# Mutating a nanobody against a Xenorhabdus formyltransferase family protein

The target is a formyltransferase family protein from Xenorhabdus, possibly a single domain of it: MAPFWLNHFEKKIVNAHSAVLPYARGMYAIEQLTATGNKDAVERAAGATLHYVDTGIDTGAIIERKKLLSLWSLETIWAVKGESYLLAFELMKDYLERSKPFNFIDTLSVEYGTDSPLFTSKTFMDKVKRQAEYCFLKMKGI

The starting nanobody, numbered sequentially along its chain, is: DVQLQASGGGSVQAGGSLRLSCVASQNILSFDSMGWYRQVPGSQRERVALIDKRSIREAGSVEGRFTISRDNAKNSIYLQMNNLKPEDSAVYYCRADSGRIYWGQGTQVTVSS

Predicted complex (target, then binder):
């Protein structure tokens, strides 16, 4: 009972996040990161991540990431968010459709530091939304 | 019929770099995706990186150390492998997907500590 049953309890919950971890965590992450004006940070964070859920917010081991190739060709930060959602959905769809078990031993542990900001819904006010719009256009050179 | 020819493998010390190349016998824009897989004897092939029209997919296990890229004029994809670790030792296979799956012959990467 014990050895057989212990392997069964190693199943983990997965999440698809609409930014590239560890570079932007939390709610409205790519928009709020863009509002900071840091173009290099936005370039690292644009895309989506499939990861295991742990006790933190977007801190679980990373299974796969998708980096957005068309970032600076998009017209607005809202288009970037839309594409990031689509990439996140594709990661989850691929996960649910897999016919073979994951190789879950080979994941990336998330490292937290100055390059891993955590954003909350409390900070995503109208002023921050407009700042994100402005900063994105400035980063494109418009 | 599609042929994929992978090259660039070899032996390197830990911390070193290698660049893998895969040349396709036809226009690579005709594929839905291309990418790299790796296999250690006795294990299943592991997806390392894929590239399609919209995105680059990267396995968590490579920890951002590998970069996939594409050169459409040369019908080629590449895998730049930096800061190599002994656990990266494997046979690396190029893959193309057009609704039908095509594999290259593989190239051996050996990383010594």
């Amino acid at each position: 009972m014990a050895p057989f049953w212990l392997n069964h309890f190693e199943k983990k919950i997965v999440n698809a996040h609409s930014a590239v971890l560890p570079y932007a965590r939390g709610m409205y992450a790519i928009e709020q990161l863009t509002a900071t004006g840091n173009k290099d940070a936005v370039e690292r964070a644009a895309g989506a991540t499939l990861h295991y859920v742990d006790t933190g917010i977007d801190t679980g081991a990373i299974i796969e990431r998708k980096k957005l190739l068309s970032l600076w060709s998009l017209e607005t930060i809202w288009a970037v968010k839309g594409e990031s959602y689509l990439l996140a959905f594709e990661l989850m769809k691929d996960y649910l459709e897999r016919s073979k078990p994951f190789n879950f031993i080979d994941t990336l542990s998330v490292e937290y530091g100055t390059d891993s900001p955590l954003f909350t819904s409390k900070t995503f006010m109208d002023k921050v939304k407009r700042q994100a719009e402005y900063c994105f256009l400035k980063m494109k050179g418009i | 019929d599609v042929q994929l020819q992978a090259s660039g493998g070899g032996s390197v010390q830990a911390g070193g770099s290698l660049r893998l190349s895969c040349v396709a016998s036809q226009n690579i824009l005709s594929f839905d995706s291309m990418g790299w897989y790796r296999q250690v004897p006795g294990s299943q092939r592991e997806r390392v990186a894929l590239i399609d029209k919209r995105s680059i997919r990267e396995a968590g296990s490579v920890e951002g150390r590998f970069t996939i890229s594409r050169d459409n004029a040369k019908n080629s994809i590449y895998l730049q492998m930096n800061n190599l670790k002994p656990e990266d030792s494997a046979v690396y296979y190029c893959r193309a997907d057009s609704g039908r799956i095509y594999w290259g012959q593989g190239t051996q990467v050996t990383v010594s500590s």

Structures and outcomes alike are computed, so a prediction rather than an assay decides each effect.

## Step 1: I51Q/S55T/A59S

What does I51Q/S55T/A59S, in the binder's CDR2 loop, do to the starting design?

The predicted effect is strongly positive, and this variant becomes the parent sequence for further mutations. The starting nanobody has no reliable placement on the target. Now Q51 rests against target L69, T55 meets target K67 and L87, and S59 grazes target I63 and E64. The mutations arrive together, so none can claim the gain alone.

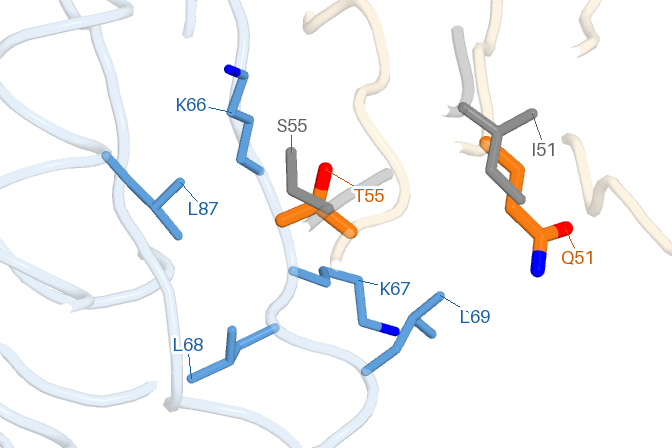
S55T and I51Q, with old side chains in gray, new ones in orange, and target K67, L69 and L87 in blue. Each close-up shows one of several predicted models, with close polar atoms joined by dashes; the text follows the consensus of the predictions, so the two can differ.

## Step 2: R57T/S59P

How does R57T/S59P, also in CDR2, compare with the parent sequence?

Its predicted effect is positive, and both mutations carry forward. Binder R57 forms salt bridges with target E64 and D94, but holds its positive charge near target K66. T57 gives up those bridges, still packs against E64 and K66, and hydrogen-bonds to K66. Replacing repulsion with a hydrogen bond may help. So may the stiffer backbone of P59, which brushes target I63 and E64 as serine does.

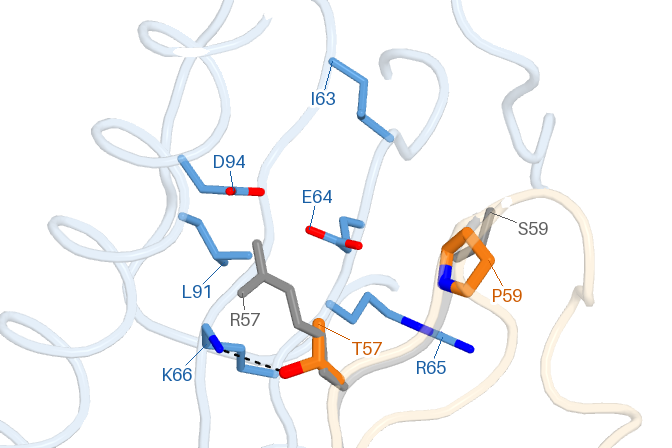
R57T/S59P beside target I63, E64, K66 and D94.

## Step 3: K53N/R54S

What follows from K53N/R54S?

The predicted effect is strongly negative, and the parent sequence stays. Binder K53 only skims target L69 and S70, whereas R54 makes a backbone hydrogen bond with target L69 and salt bridges with E83 and E90 on a target helix. The variant has no dependable pose, plausibly because serine cannot replace those bridges.

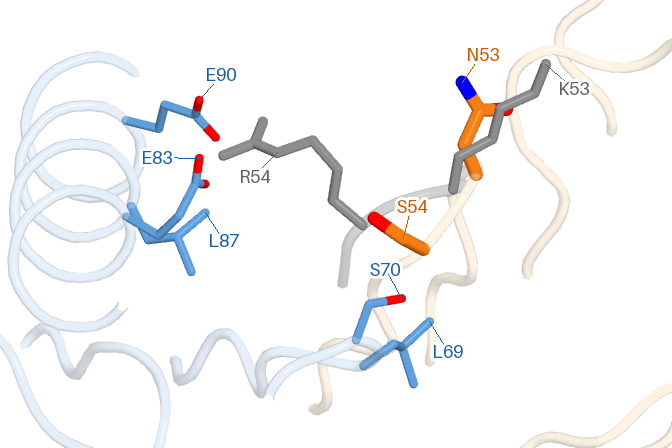
K53N/R54S laid onto the parent's pose, near target L69, S70, E83 and E90.

## Step 4: T55Y/I56Y

How do the two tyrosines of T55Y/I56Y fare?

They have a negative predicted effect and are dropped. Y55 trades target K67 for L68, keeps L87 and hydrogen-bonds to E83. Like I56, Y56 bonds through its backbone to target K67 and lies against L69. However, binder R54 loses its salt bridge with target E90, suggesting that the bulky rings fit at a neighbor's expense.

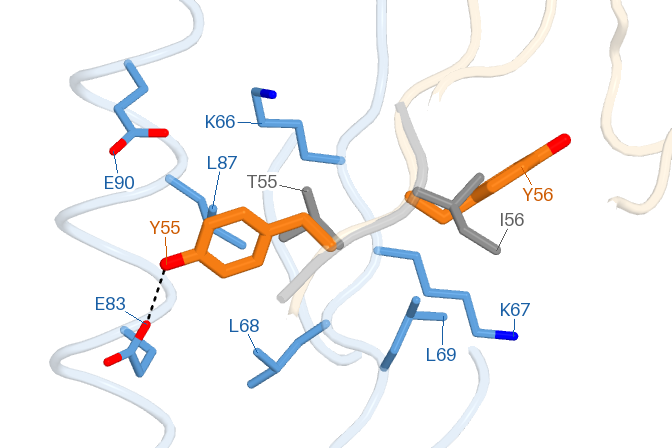
T55Y/I56Y among target K67, L68, L69, E83, L87 and E90.

## Step 5: R54L/T57S

Which way does R54L/T57S move the prediction?

The effect is strongly negative, with no convincing placement left. Leucine has no charge to offer target E83 and E90, and serine lacks the threonine methyl group that may help packing against target E64 and K66. Either loss could contribute.

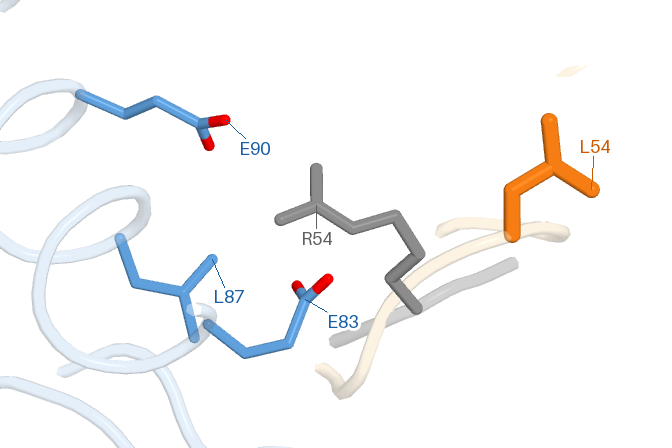
R54L overlaid on the parent's pose, with target E83, L87 and E90.

## Step 6: I56D/P59Q

What happens with I56D/P59Q?

A large negative effect is predicted, and the pose becomes uncertain. Aspartate puts a charge where binder I56 covers the hydrophobic target L69, which is probably costly. Binder P59 has little contact to lose, although its rigidity may matter.

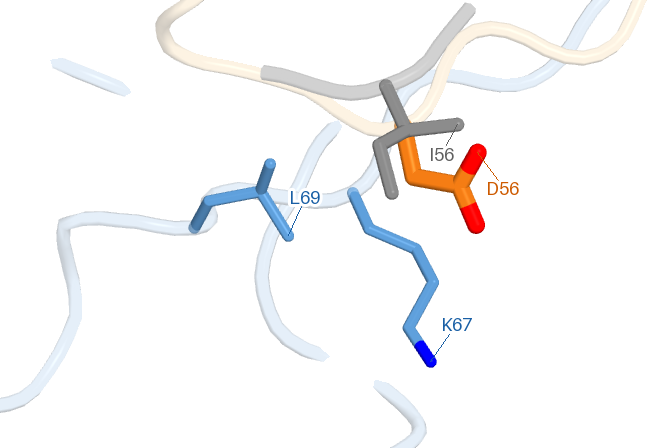
I56D beside target K67 and L69.

## Step 7: I56R/T57I/E58Q

What does I56R/T57I/E58Q do?

Its predicted effect is strongly negative, and no reliable pose emerges. In the parent sequence, E58 meets target R65 through packing, a backbone hydrogen bond and a salt bridge. Glutamine removes the charge, I57 lacks a hydroxyl for target K66, and R56 brings a charge toward target L69. Their separate costs are unknown.

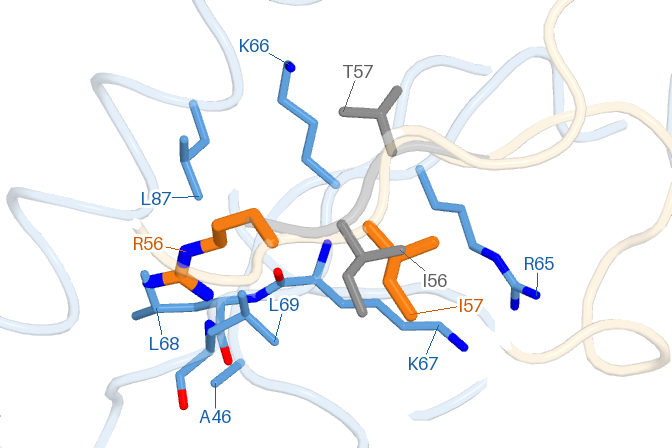
I56R and T57I laid onto the parent's pose, along target R65, K66, K67 and L69.

## Step 8: T55V/T57A

How does the design respond to T55V/T57A?

The predicted effect is strongly negative, leaving the binder without a settled placement. Both positions lose a hydroxyl. Valine roughly preserves the shape that meets target K67 and L87, so the likelier cause may be A57, whose side chain cannot hydrogen-bond to target K66.

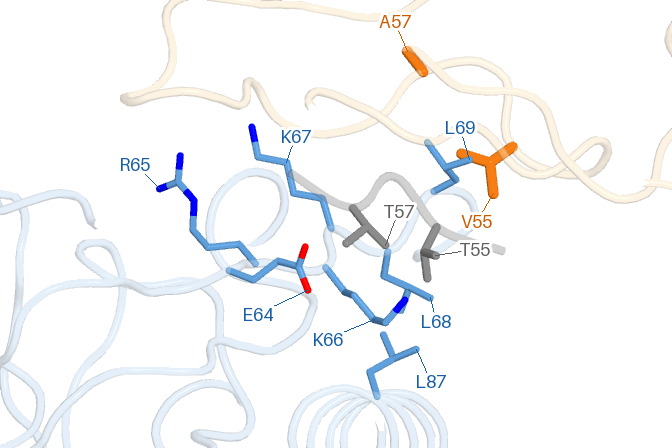
T55V/T57A superimposed on the parent's pose, near target E64, K66, K67 and L87.

## Step 9: T55R/I56F

What comes of T55R/I56F?

This pair is strongly negative in the prediction and yields no trustworthy pose. Binder T55 sits against target K67, where arginine could bring crowding and repulsion. F56 remains hydrophobic, but may fit target L69 differently from isoleucine.

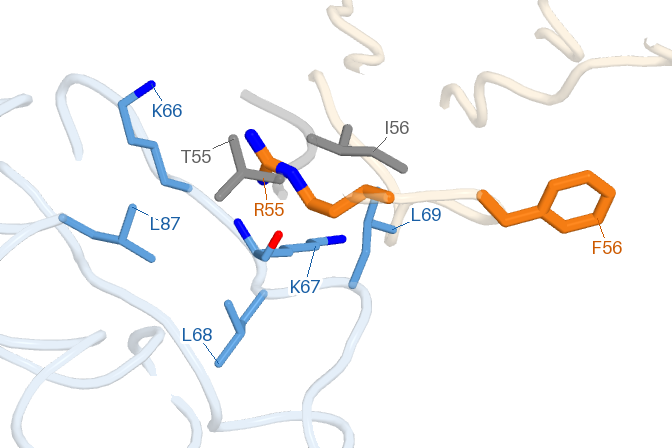
T55R/I56F laid onto the parent's pose, with target K67, L69 and L87.

## Step 10: R54E/E58H

Is R54E/E58H a gain or a loss?

It is a large predicted loss, and the placement is no longer clear. E54 would face the like charges of target E83 and E90, while H58 gives up the negative charge that pairs with target R65. Poorer charge matching is a reasonable explanation.

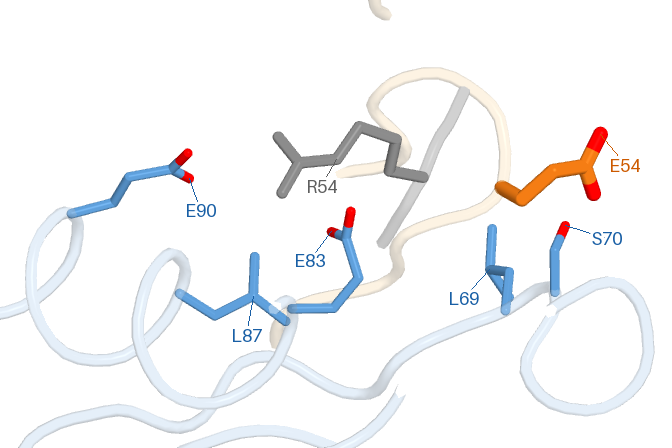
R54E overlaid on the parent's pose, near target L69, E83 and E90.

## Step 11: I56L/T57S

What is the effect of I56L/T57S?

It is predicted to be strongly negative. L56 keeps the backbone bond to target K67 and the contact with L69. S57 still hydrogen-bonds to target K66 but stops packing against it and E64. Nearby, binder T55 loses its packing with target K67, and binder E58 loses both packing and salt bridge with target R65. Small changes in shape appear to loosen the whole segment.

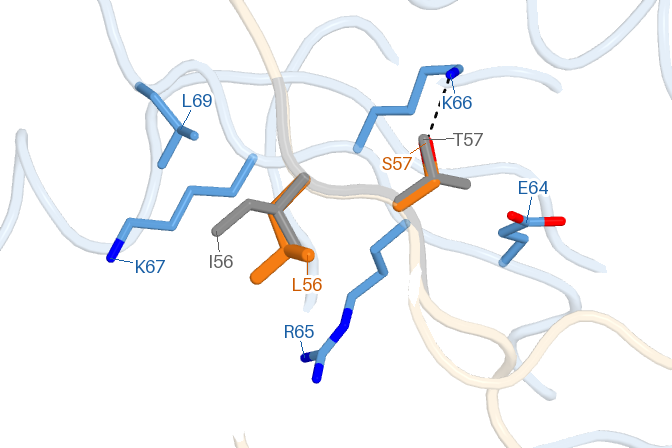
I56L/T57S alongside target E64, R65, K66, K67 and L69.

## Step 12: R54Y/T55K

Where does R54Y/T55K lead?

The predicted effect is strongly negative, with no credible pose. Tyrosine cannot reproduce the salt bridges from binder R54 to target E83 and E90, and K55 may be repelled by target K67.

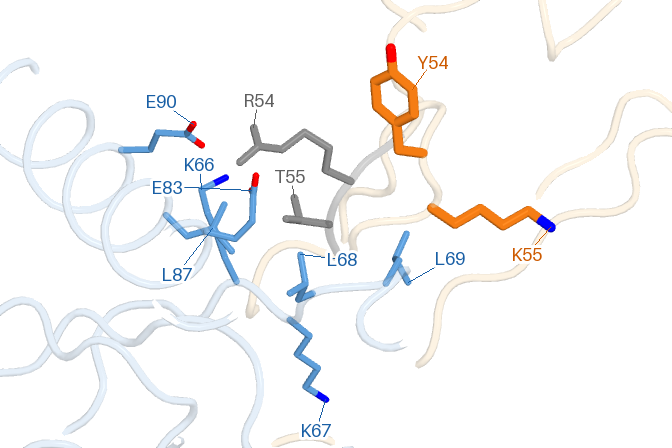
R54Y/T55K laid onto the parent's pose, among target K67, E83, L87 and E90.

## Step 13: D52N/I56L

How does D52N/I56L turn out?

A strongly negative effect is predicted, and the binder cannot be placed reliably. Binder D52 only grazes target L69, and L56 can preserve isoleucine's contacts, as in step 11. The contacts do not explain a loss this large.

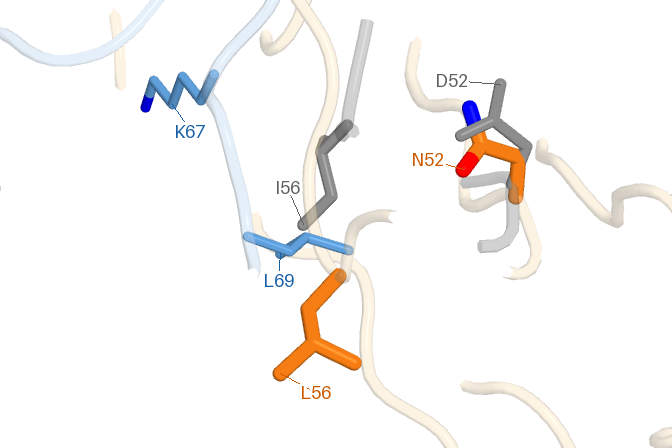
D52N/I56L superimposed on the parent's pose, beside target K67 and L69.

## Step 14: I56E/E58Y

What changes with I56E/E58Y?

The predicted effect is strongly negative, and the pose is in doubt. A negative charge disappears from beside target R65, where it makes a salt bridge, and appears beside the hydrophobic target L69. Both changes probably suit the surface poorly.

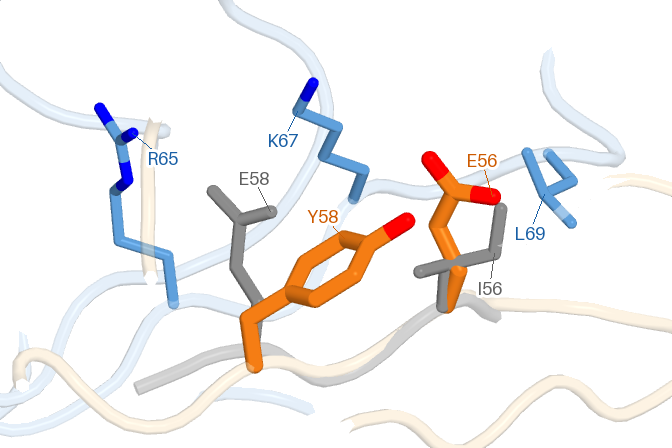
I56E/E58Y with target R65, K67 and L69.

## Step 15: Q51P/I56L

What does the prediction make of Q51P/I56L?

The effect is strongly negative, without a firm placement. Both mutations alter residues that lean on target L69, and proline may also distort the binder's backbone. Every variant containing I56L fares badly, though none tests it alone.

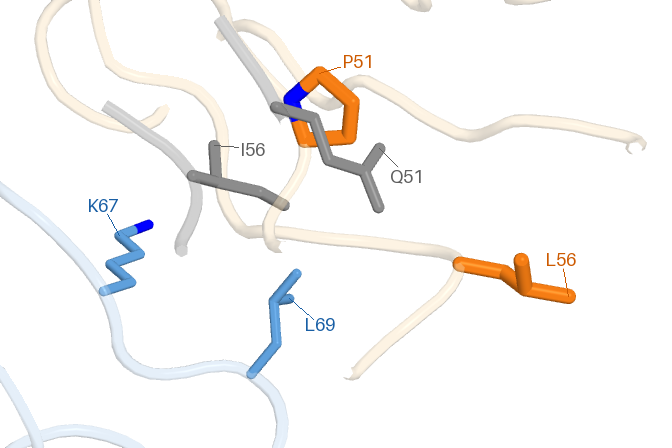
Q51P/I56L overlaid on the parent's pose, near target K67 and L69.

## Step 16: I56V/E58R

How does I56V/E58R compare?

Its predicted effect is strongly negative, so the parent sequence is still that of step 2. No dependable pose remains. R58 would turn attraction to target R65 into repulsion, and the shorter V56 may cover target L69 less well.

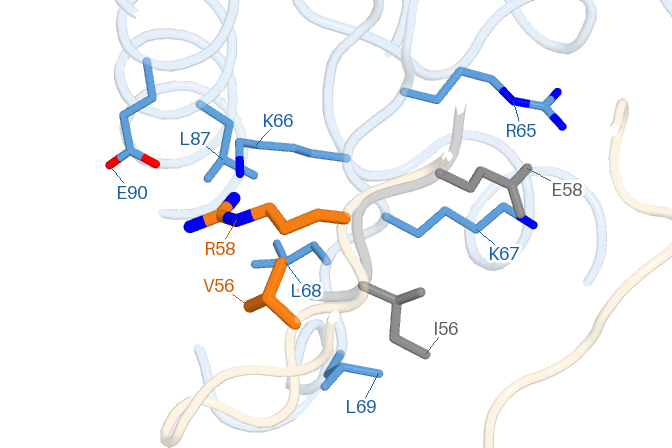
I56V/E58R laid onto the parent's pose, with target R65, K67 and L69.

## Step 17: T55S/D97K

What results from T55S/D97K, which spans CDR2 and CDR3?

The predicted effect is positive, and both mutations are kept. S55 restores the starting residue and packs against target L87, though no longer against K67. Neither aspartate nor lysine at binder position 97 touches the target consistently. The contacts do not account for the gain, and either mutation could be responsible.

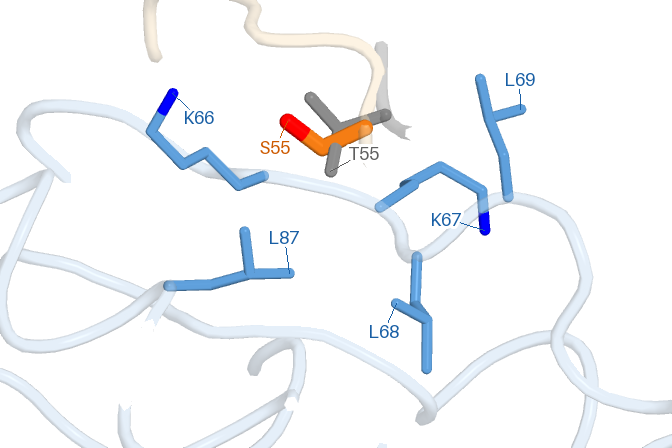
T55S beside target K67, L68, L69 and L87.

## What this target wants from a binder

The best design comes from step 17. It carries I51Q/R57T/A59P/D97K relative to the start, with a strongly positive predicted effect overall and a confidently modelled interface.

Its sequence is: DVQLQASGGGSVQAGGSLRLSCVASQNILSFDSMGWYRQVPGSQRERVALQDKRSITEPGSVEGRFTISRDNAKNSIYLQMNNLKPEDSAVYYCRAKSGRIYWGQGTQVTVSS

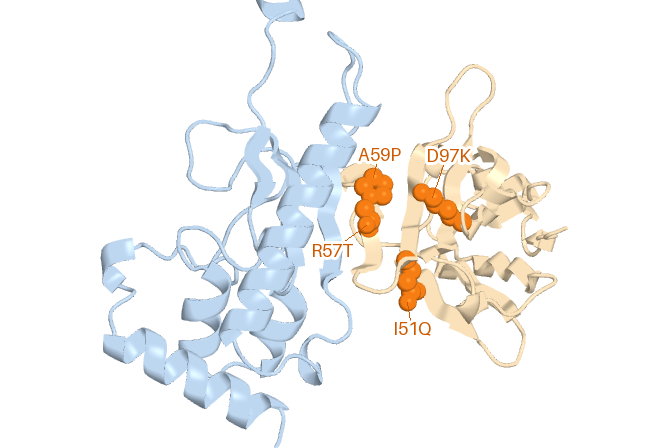
The final complex, with the target pale blue, the binder pale orange and side chains that differ from the start as orange spheres.

The predictions favor a binder that runs its backbone alongside a target strand and the adjoining loop. Binder R54, I56, E58 and G60 form backbone hydrogen bonds with target L69, K67, R65 and I63, respectively. In the binder's framework, R47 makes salt bridges with target E64 and D94, and E63 rests on target L108. Binder E46 and R47 also lie near like charges, target D106 and R98, but no step tests these positions.

Along CDR2, the favored side chains match their partners: positive R54 for target E83 and E90, negative E58 for target R65, hydrophobic I56 for target L69, and T57 to pack and hydrogen-bond at target K66. Binder Q51 adds contact with target L69, and a small polar residue at binder position 55 fits beside target L87.

The predictions disfavor removing or reversing the charges at binder positions 54 and 58, adding bulk at 55, putting a charge at 56, and even the conservative replacements tried for I56 and T57. Because every step combines mutations, these preferences are inferences from the overall pattern.